# An Antibody Interface on an Anti-Sigma Factor Antagonist

The surface covered by this antibody Fv comprises a helix bearing nonpolar and acidic side chains, a neighboring loop with phenylalanine and methionine, and the edge of a sheet. It belongs to an anti-sigma factor antagonist from Spirochaetota.

Target sequence: MDNINIAKDVRPGCVLLTVTGAVSSYTYGEFESRVHGALKENHVVLDLSGVTAMSSSGLGVLISAYDEGLKYQRRLCILNPSESVRRAIELTGFSEMFTVIKSLDELD

Starting antibody: VH: QVQLVQSGAEVKKPGASVKVSCKAFGYTFTDYSIHWVRQAPGQGLEWVGWINPNSGLTNYAQKFQGRVTMTRDTSISTAYMELSRLRSDDTAVYYCARFEKLKRTGGLKVYWGQGTMVTVSS VL: DIQMTQSPSSVSASVGDRVTIACRASQSKHGYFNWYQQRPGKAPQLLIYARSNLQSGVPSRFSGSGSGTDFTLTINSLQPEDFATYYCQQIYVGGMTFGGGTKLEIK

All structures and binding effects described here come from computational prediction, not laboratory measurement. Numbering is sequential along each chain. Antibody residues are marked heavy or light, and all others belong to the target. Each variant is built from, and compared with, the incumbent, the best design so far.

## The target helix and its neighboring loop

With heavy K103P and light I91L applied, predicted binding is reduced. Heavy Lys103 forms a salt bridge with target Glu106 and a backbone hydrogen bond to Arg75; proline, lacking both charge and amide hydrogen, makes neither. Light Leu91 retains the packing against Phe94 and Met97, so proline is the likelier cause, though it is not tested alone.

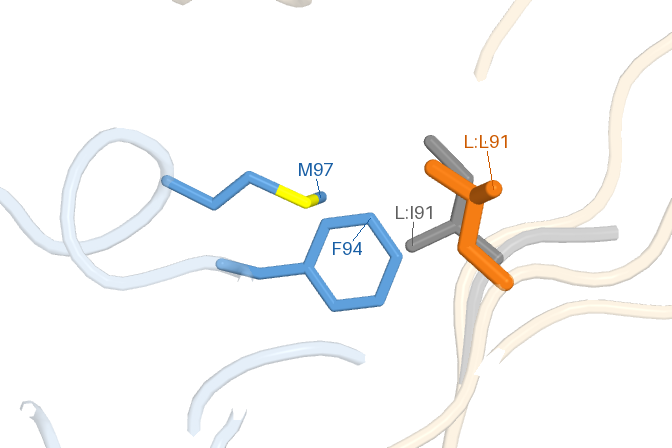
Light I91L beside target Phe94 and Met97, with the old side chain gray, the new orange and target residues blue. Dashes in these pictures mark polar contacts in a single prediction; the description keeps to bonds found in a majority of the models.

The model suggests that light R51N hinders recognition of the target. Light Arg51 forms salt bridges with Asp67 and Glu68 on the helix. The shorter, neutral asparagine finds no stable partner, suggesting that this acidic patch favors reach and positive charge.

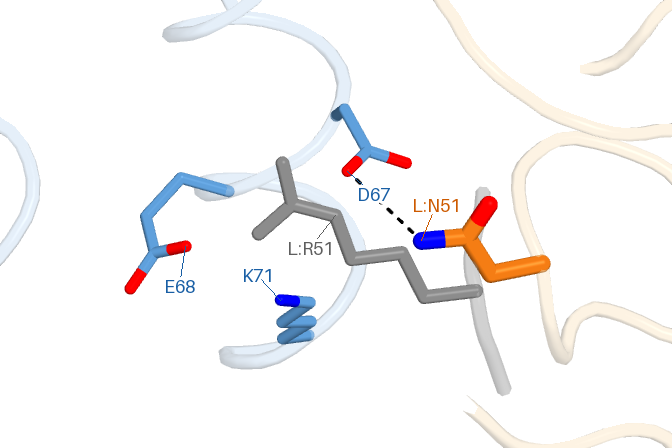
Light R51N near target Asp67, Glu68 and Lys71.

For heavy N54R with light G95V, the prediction is a probable loss in affinity. Heavy position 54 has no settled contact before or after. Light Gly95 grazes Thr92 and Phe94, whereas valine engages neither, and light Phe33 loses its backbone hydrogen bond to Asp67. The branched residue may reshape its loop, but the local contacts explain little.

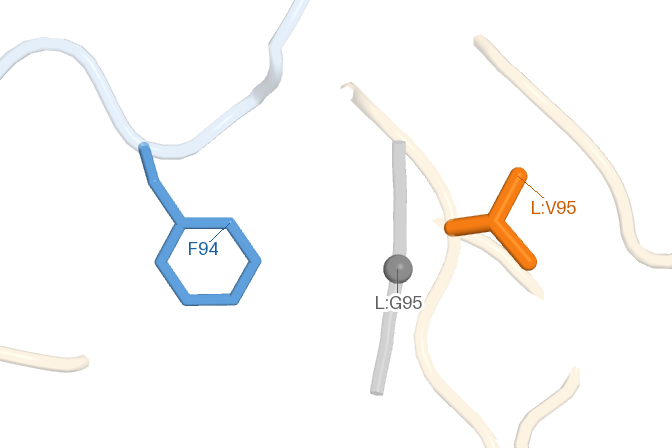
Light G95V near target Phe94.

With heavy S33N and light Y32F applied, binding is predicted to improve, and this variant becomes the incumbent. Heavy Asn33 hydrogen-bonds to the backbone of Gly93, which serine only brushes. Light Phe32 keeps tyrosine's contacts with Tyr66, Asp67 and Met97 and adds Leu70, although light Phe33 loses its bond to Asp67. The longer polar side chain, the less polar ring, or both could be responsible.

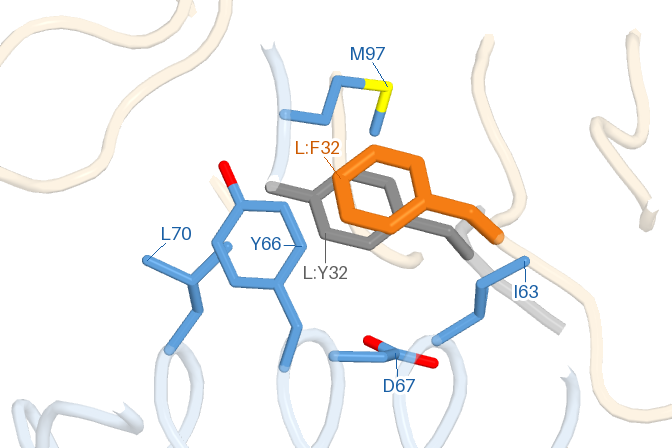
Light Y32F among target Ile63, Tyr66, Asp67, Leu70 and Met97.

The model suggests that light G31E with light V93H greatly hinders recognition. Light His93 keeps valine's contact with Leu59 but trades Thr92 for Ile63. Light Glu31 only skims Ile63 and puts negative charge where glycine lay near Asp67. Repulsion or crowding may explain why neighboring light Phe32 loses Asp67 and Leu70.

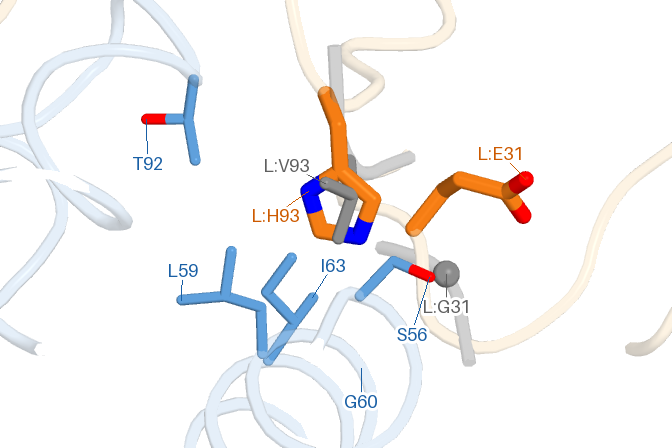
Light V93H and G31E with target Ser56, Leu59, Gly60, Ile63 and Thr92.

## The heavy-chain side of the interface

For heavy G106H with light Y92P, affinity is expected to fall. Heavy Gly106 makes a backbone hydrogen bond to Tyr66 that histidine does not preserve. Light Pro92 gives up tyrosine's marginal contacts with Ile63, Thr92 and Phe94. Both substitutions restrict backbone geometry, so either could distort its loop.

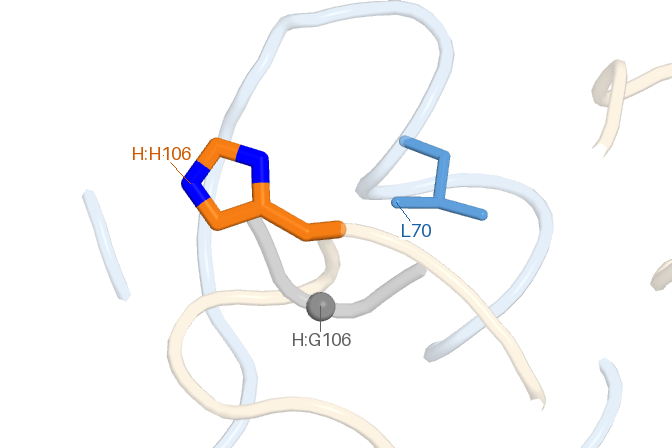
Heavy G106H near target Leu70.

With heavy G107W applied, modelled binding weakens. Glycine lies at the fringe of Tyr66 and Leu70, while tryptophan makes no lasting contact. Heavy Lys101 also loses its packing against Tyr66 and its hydrogen bonds to Met97 and Thr99, suggesting that the bulky ring disturbs the whole CDR-H3 loop.

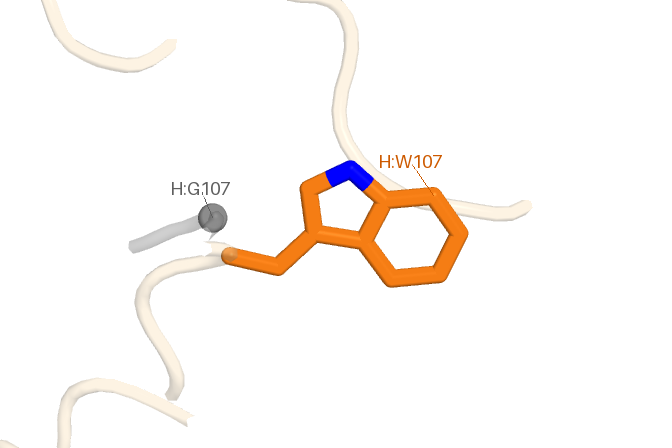
Heavy G107W, with no target residue close enough to draw.

The model suggests that heavy W50S with heavy L108F enhances recognition, and both are carried forward. Heavy Trp50 rests against Leu91 and Gly93; serine instead hydrogen-bonds to the Gly93 backbone. Heavy Phe108 reaches Met97, a good partner for an aromatic ring, where leucine has no stable contact. Heavy Trp47 also meets Phe94. The target loop may sit more snugly, but the credit cannot be divided.

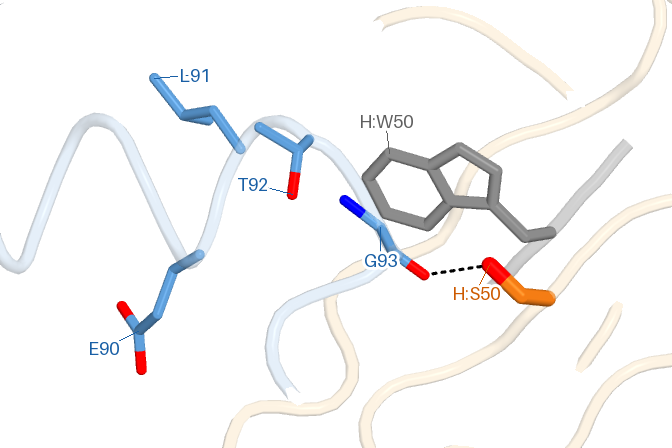
Heavy W50S beside target Glu90, Leu91, Thr92 and Gly93.

## The loops along the target helix

For light A50M, the prediction is a large loss in affinity. Methionine keeps alanine's contacts with Asp67 and Leu70 and adds Tyr66. However, the hydrogen bonds from heavy Gly106 to Tyr66 and from light His30 to Glu32 disappear. Extra bulk here probably displaces other parts of the interface.

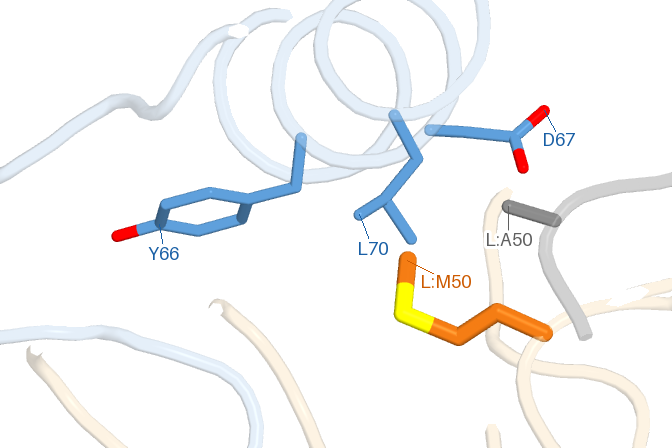
Light A50M against target Tyr66, Asp67 and Leu70.

With light F32G applied, predicted binding drops sharply. The phenylalanine ring spans Tyr66, Asp67 and Leu70 on the helix and Met97 on the loop. Glycine holds none of them, presumably leaving a gap at the center of the interface.

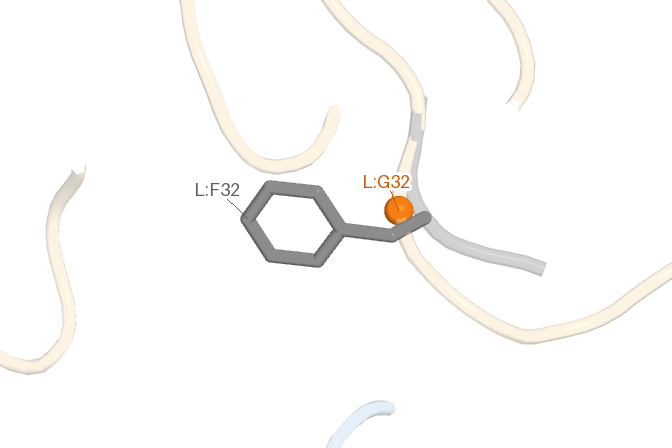
Light F32G, with the old binder laid onto the new pose and no target residue close enough to draw.

The model suggests that heavy F99Y with light H30Y hinders recognition. Heavy Tyr99 keeps Glu96 and adds Phe94. Light His30 lies against Tyr28, Gly60, Val61 and Ser64 and hydrogen-bonds to Glu32, but tyrosine retains only Ser64. The smaller ring may fit this site better, although its effect is not isolated.

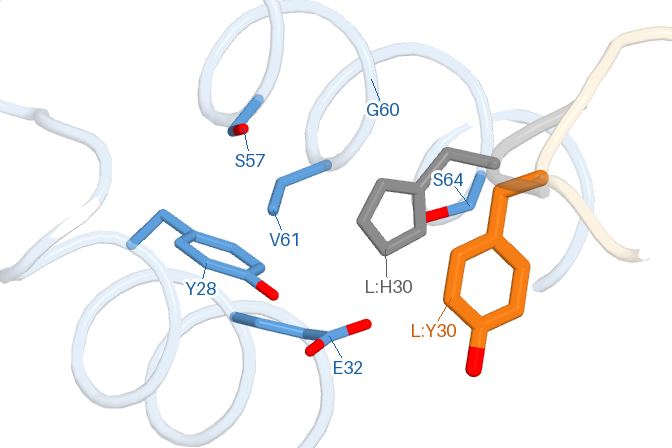
Light H30Y with target Tyr28, Glu32, Ser57, Gly60, Val61 and Ser64.

For heavy G106F with light R51Y, a steep fall in affinity is expected. Heavy Phe106 gains packing against Leu70, Gln73, Arg74 and Arg75 but forfeits the backbone bond to Tyr66. Light Tyr51 hydrogen-bonds to Asp67 but cannot form arginine's salt bridges. The added nonpolar contact apparently fails to repay these losses.

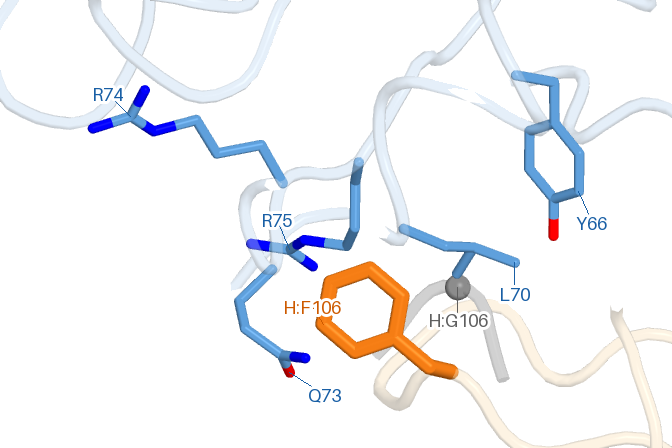
Heavy G106F with target Tyr66, Leu70, Gln73, Arg74 and Arg75.

With light N53Q applied, predicted binding is enhanced, giving a new incumbent. Asparagine only brushes Leu70. Glutamine, one methylene longer, rests against it and hydrogen-bonds to its backbone and to Gln73. The extra reach seems to bring the same amide group within range of the helix end.

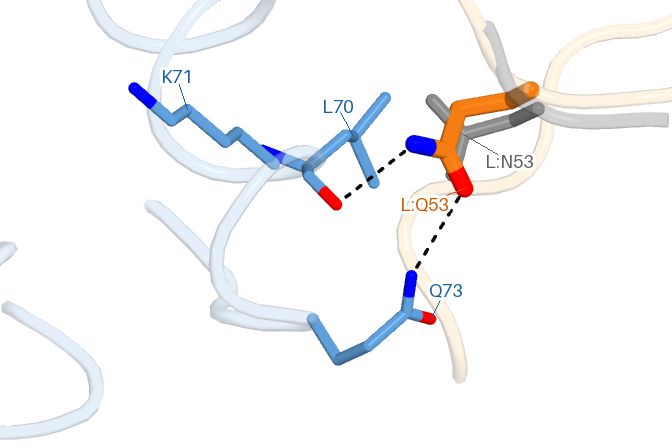
Light N53Q beside target Leu70, Lys71 and Gln73.

The model suggests that light A50Y with light R51K severely hinders recognition. Light Tyr50 keeps Leu70 but loses Asp67, while light Lys51 pairs with Asp67 but no longer with Glu68. As with methionine at light position 50, heavy Gly106 loses its bond to Tyr66. Crowding is again plausible, and lysine's shorter reach may contribute.

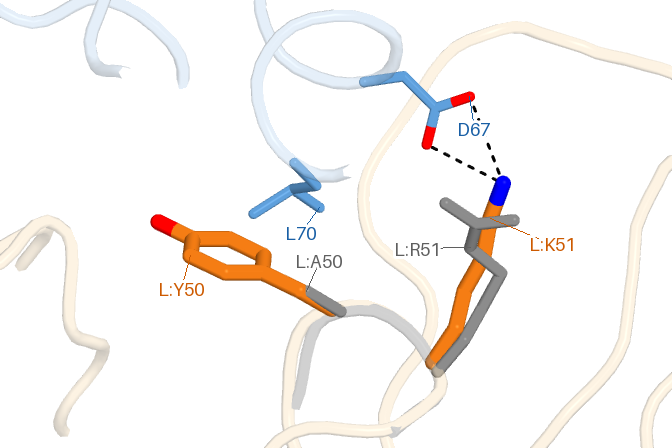
Light R51K and A50Y near target Asp67 and Leu70, with the old binder laid onto the new pose.

For light F32D, the computed result is a large loss in affinity. Aspartate hydrogen-bonds to Tyr66 and still touches Met97, but releases Asp67 and Leu70. A carboxylate is probably costly among nonpolar side chains and beside another acid.

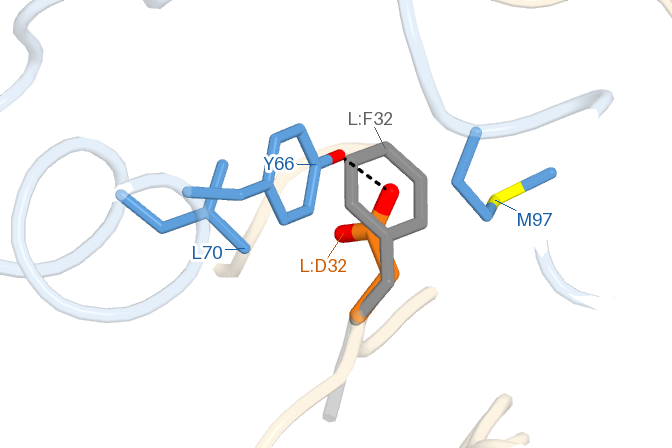
Light F32D near target Tyr66, Leu70 and Met97, with the old binder laid onto the new pose.

With light F32W applied, binding is predicted to weaken. Tryptophan keeps Met97 but exchanges Tyr66, Asp67 and Leu70 for Ile63 and Phe98. The penalty is milder than for glycine or aspartate, suggesting that the site prefers an aromatic ring, ideally of phenylalanine's size.

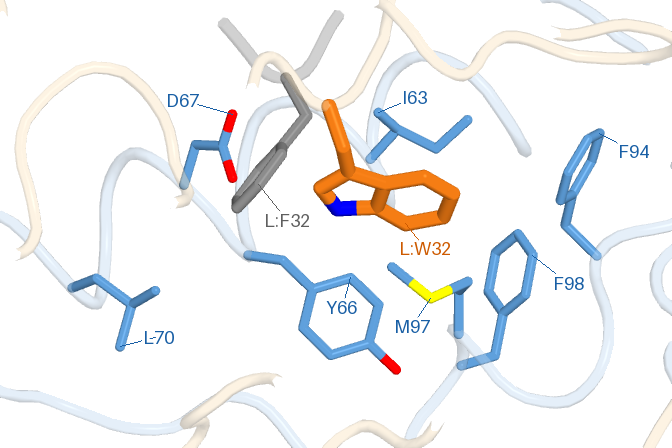
Light F32W among target Ile63, Tyr66, Asp67, Leu70, Phe94, Met97 and Phe98.

The model suggests that light G31P with light G95R greatly hinders recognition. In the incumbent, light Gly31 skims Ile63, Ser64 and Asp67, and light Gly95 skims Phe94. The variant cannot be placed reliably on the target, so contacts cannot explain the result.

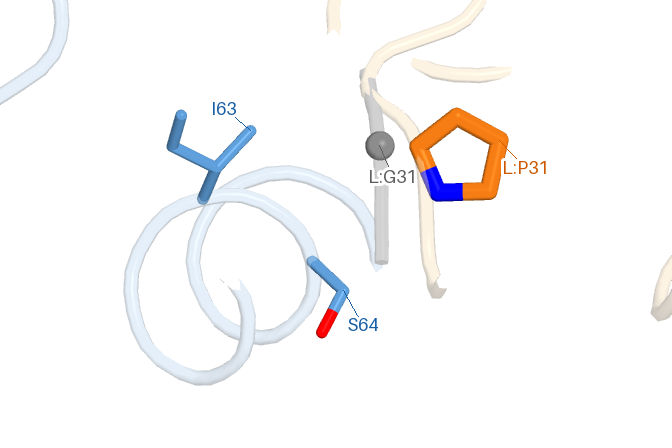
Light G31P near target Ile63 and Ser64, with the variant laid onto the earlier design's pose.

## The interface as a whole

The best design combines heavy S33N, W50S and L108F with light Y32F and N53Q. It is predicted to bind far better than the starting antibody, and its interface is modelled with confidence.

Final antibody: VH: QVQLVQSGAEVKKPGASVKVSCKAFGYTFTDYNIHWVRQAPGQGLEWVGSINPNSGLTNYAQKFQGRVTMTRDTSISTAYMELSRLRSDDTAVYYCARFEKLKRTGGFKVYWGQGTMVTVSS VL: DIQMTQSPSSVSASVGDRVTIACRASQSKHGFFNWYQQRPGKAPQLLIYARSQLQSGVPSRFSGSGSGTDFTLTINSLQPEDFATYYCQQIYVGGMTFGGGTKLEIK

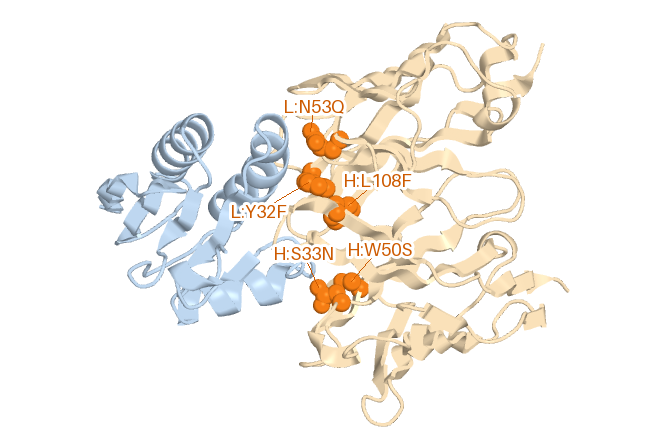
The final complex, with the target pale blue, the binder pale orange and side chains that differ from the start as orange spheres.

Along the target helix, the predictions favor a medium-sized aromatic ring at light 32, spanning Tyr66, Leu70 and the loop's Met97. They also favor a small residue at light 50, arginine at light 51 for Asp67 and Glu68, and glutamine at light 53 for Leu70 and Gln73. Light His30 extends the interface to target Glu32.

At the target loop, they favor nonpolar cover for Phe94 and Met97, supplied by heavy Trp47, heavy Phe99, heavy Phe108, light Ile91 and light Met96. Heavy Asn33 provides a polar partner for the Gly93 backbone. The evidence for heavy Asn33, heavy Ser50 and heavy Phe108 comes only from paired substitutions. At the rim, heavy Lys101 bonds to Thr99, while heavy Lys103 and heavy Arg104 pair with Glu106 and Asp108.

The predictions disfavor bulk at light 50, loss of charge at light 51, and a tiny, acidic or oversized residue at light 32. Every variant replacing glycine at light 31, light 95, heavy 106 or heavy 107 also fares worse, although only heavy 107 is tested alone. A new contact is best judged alongside the contacts it displaces.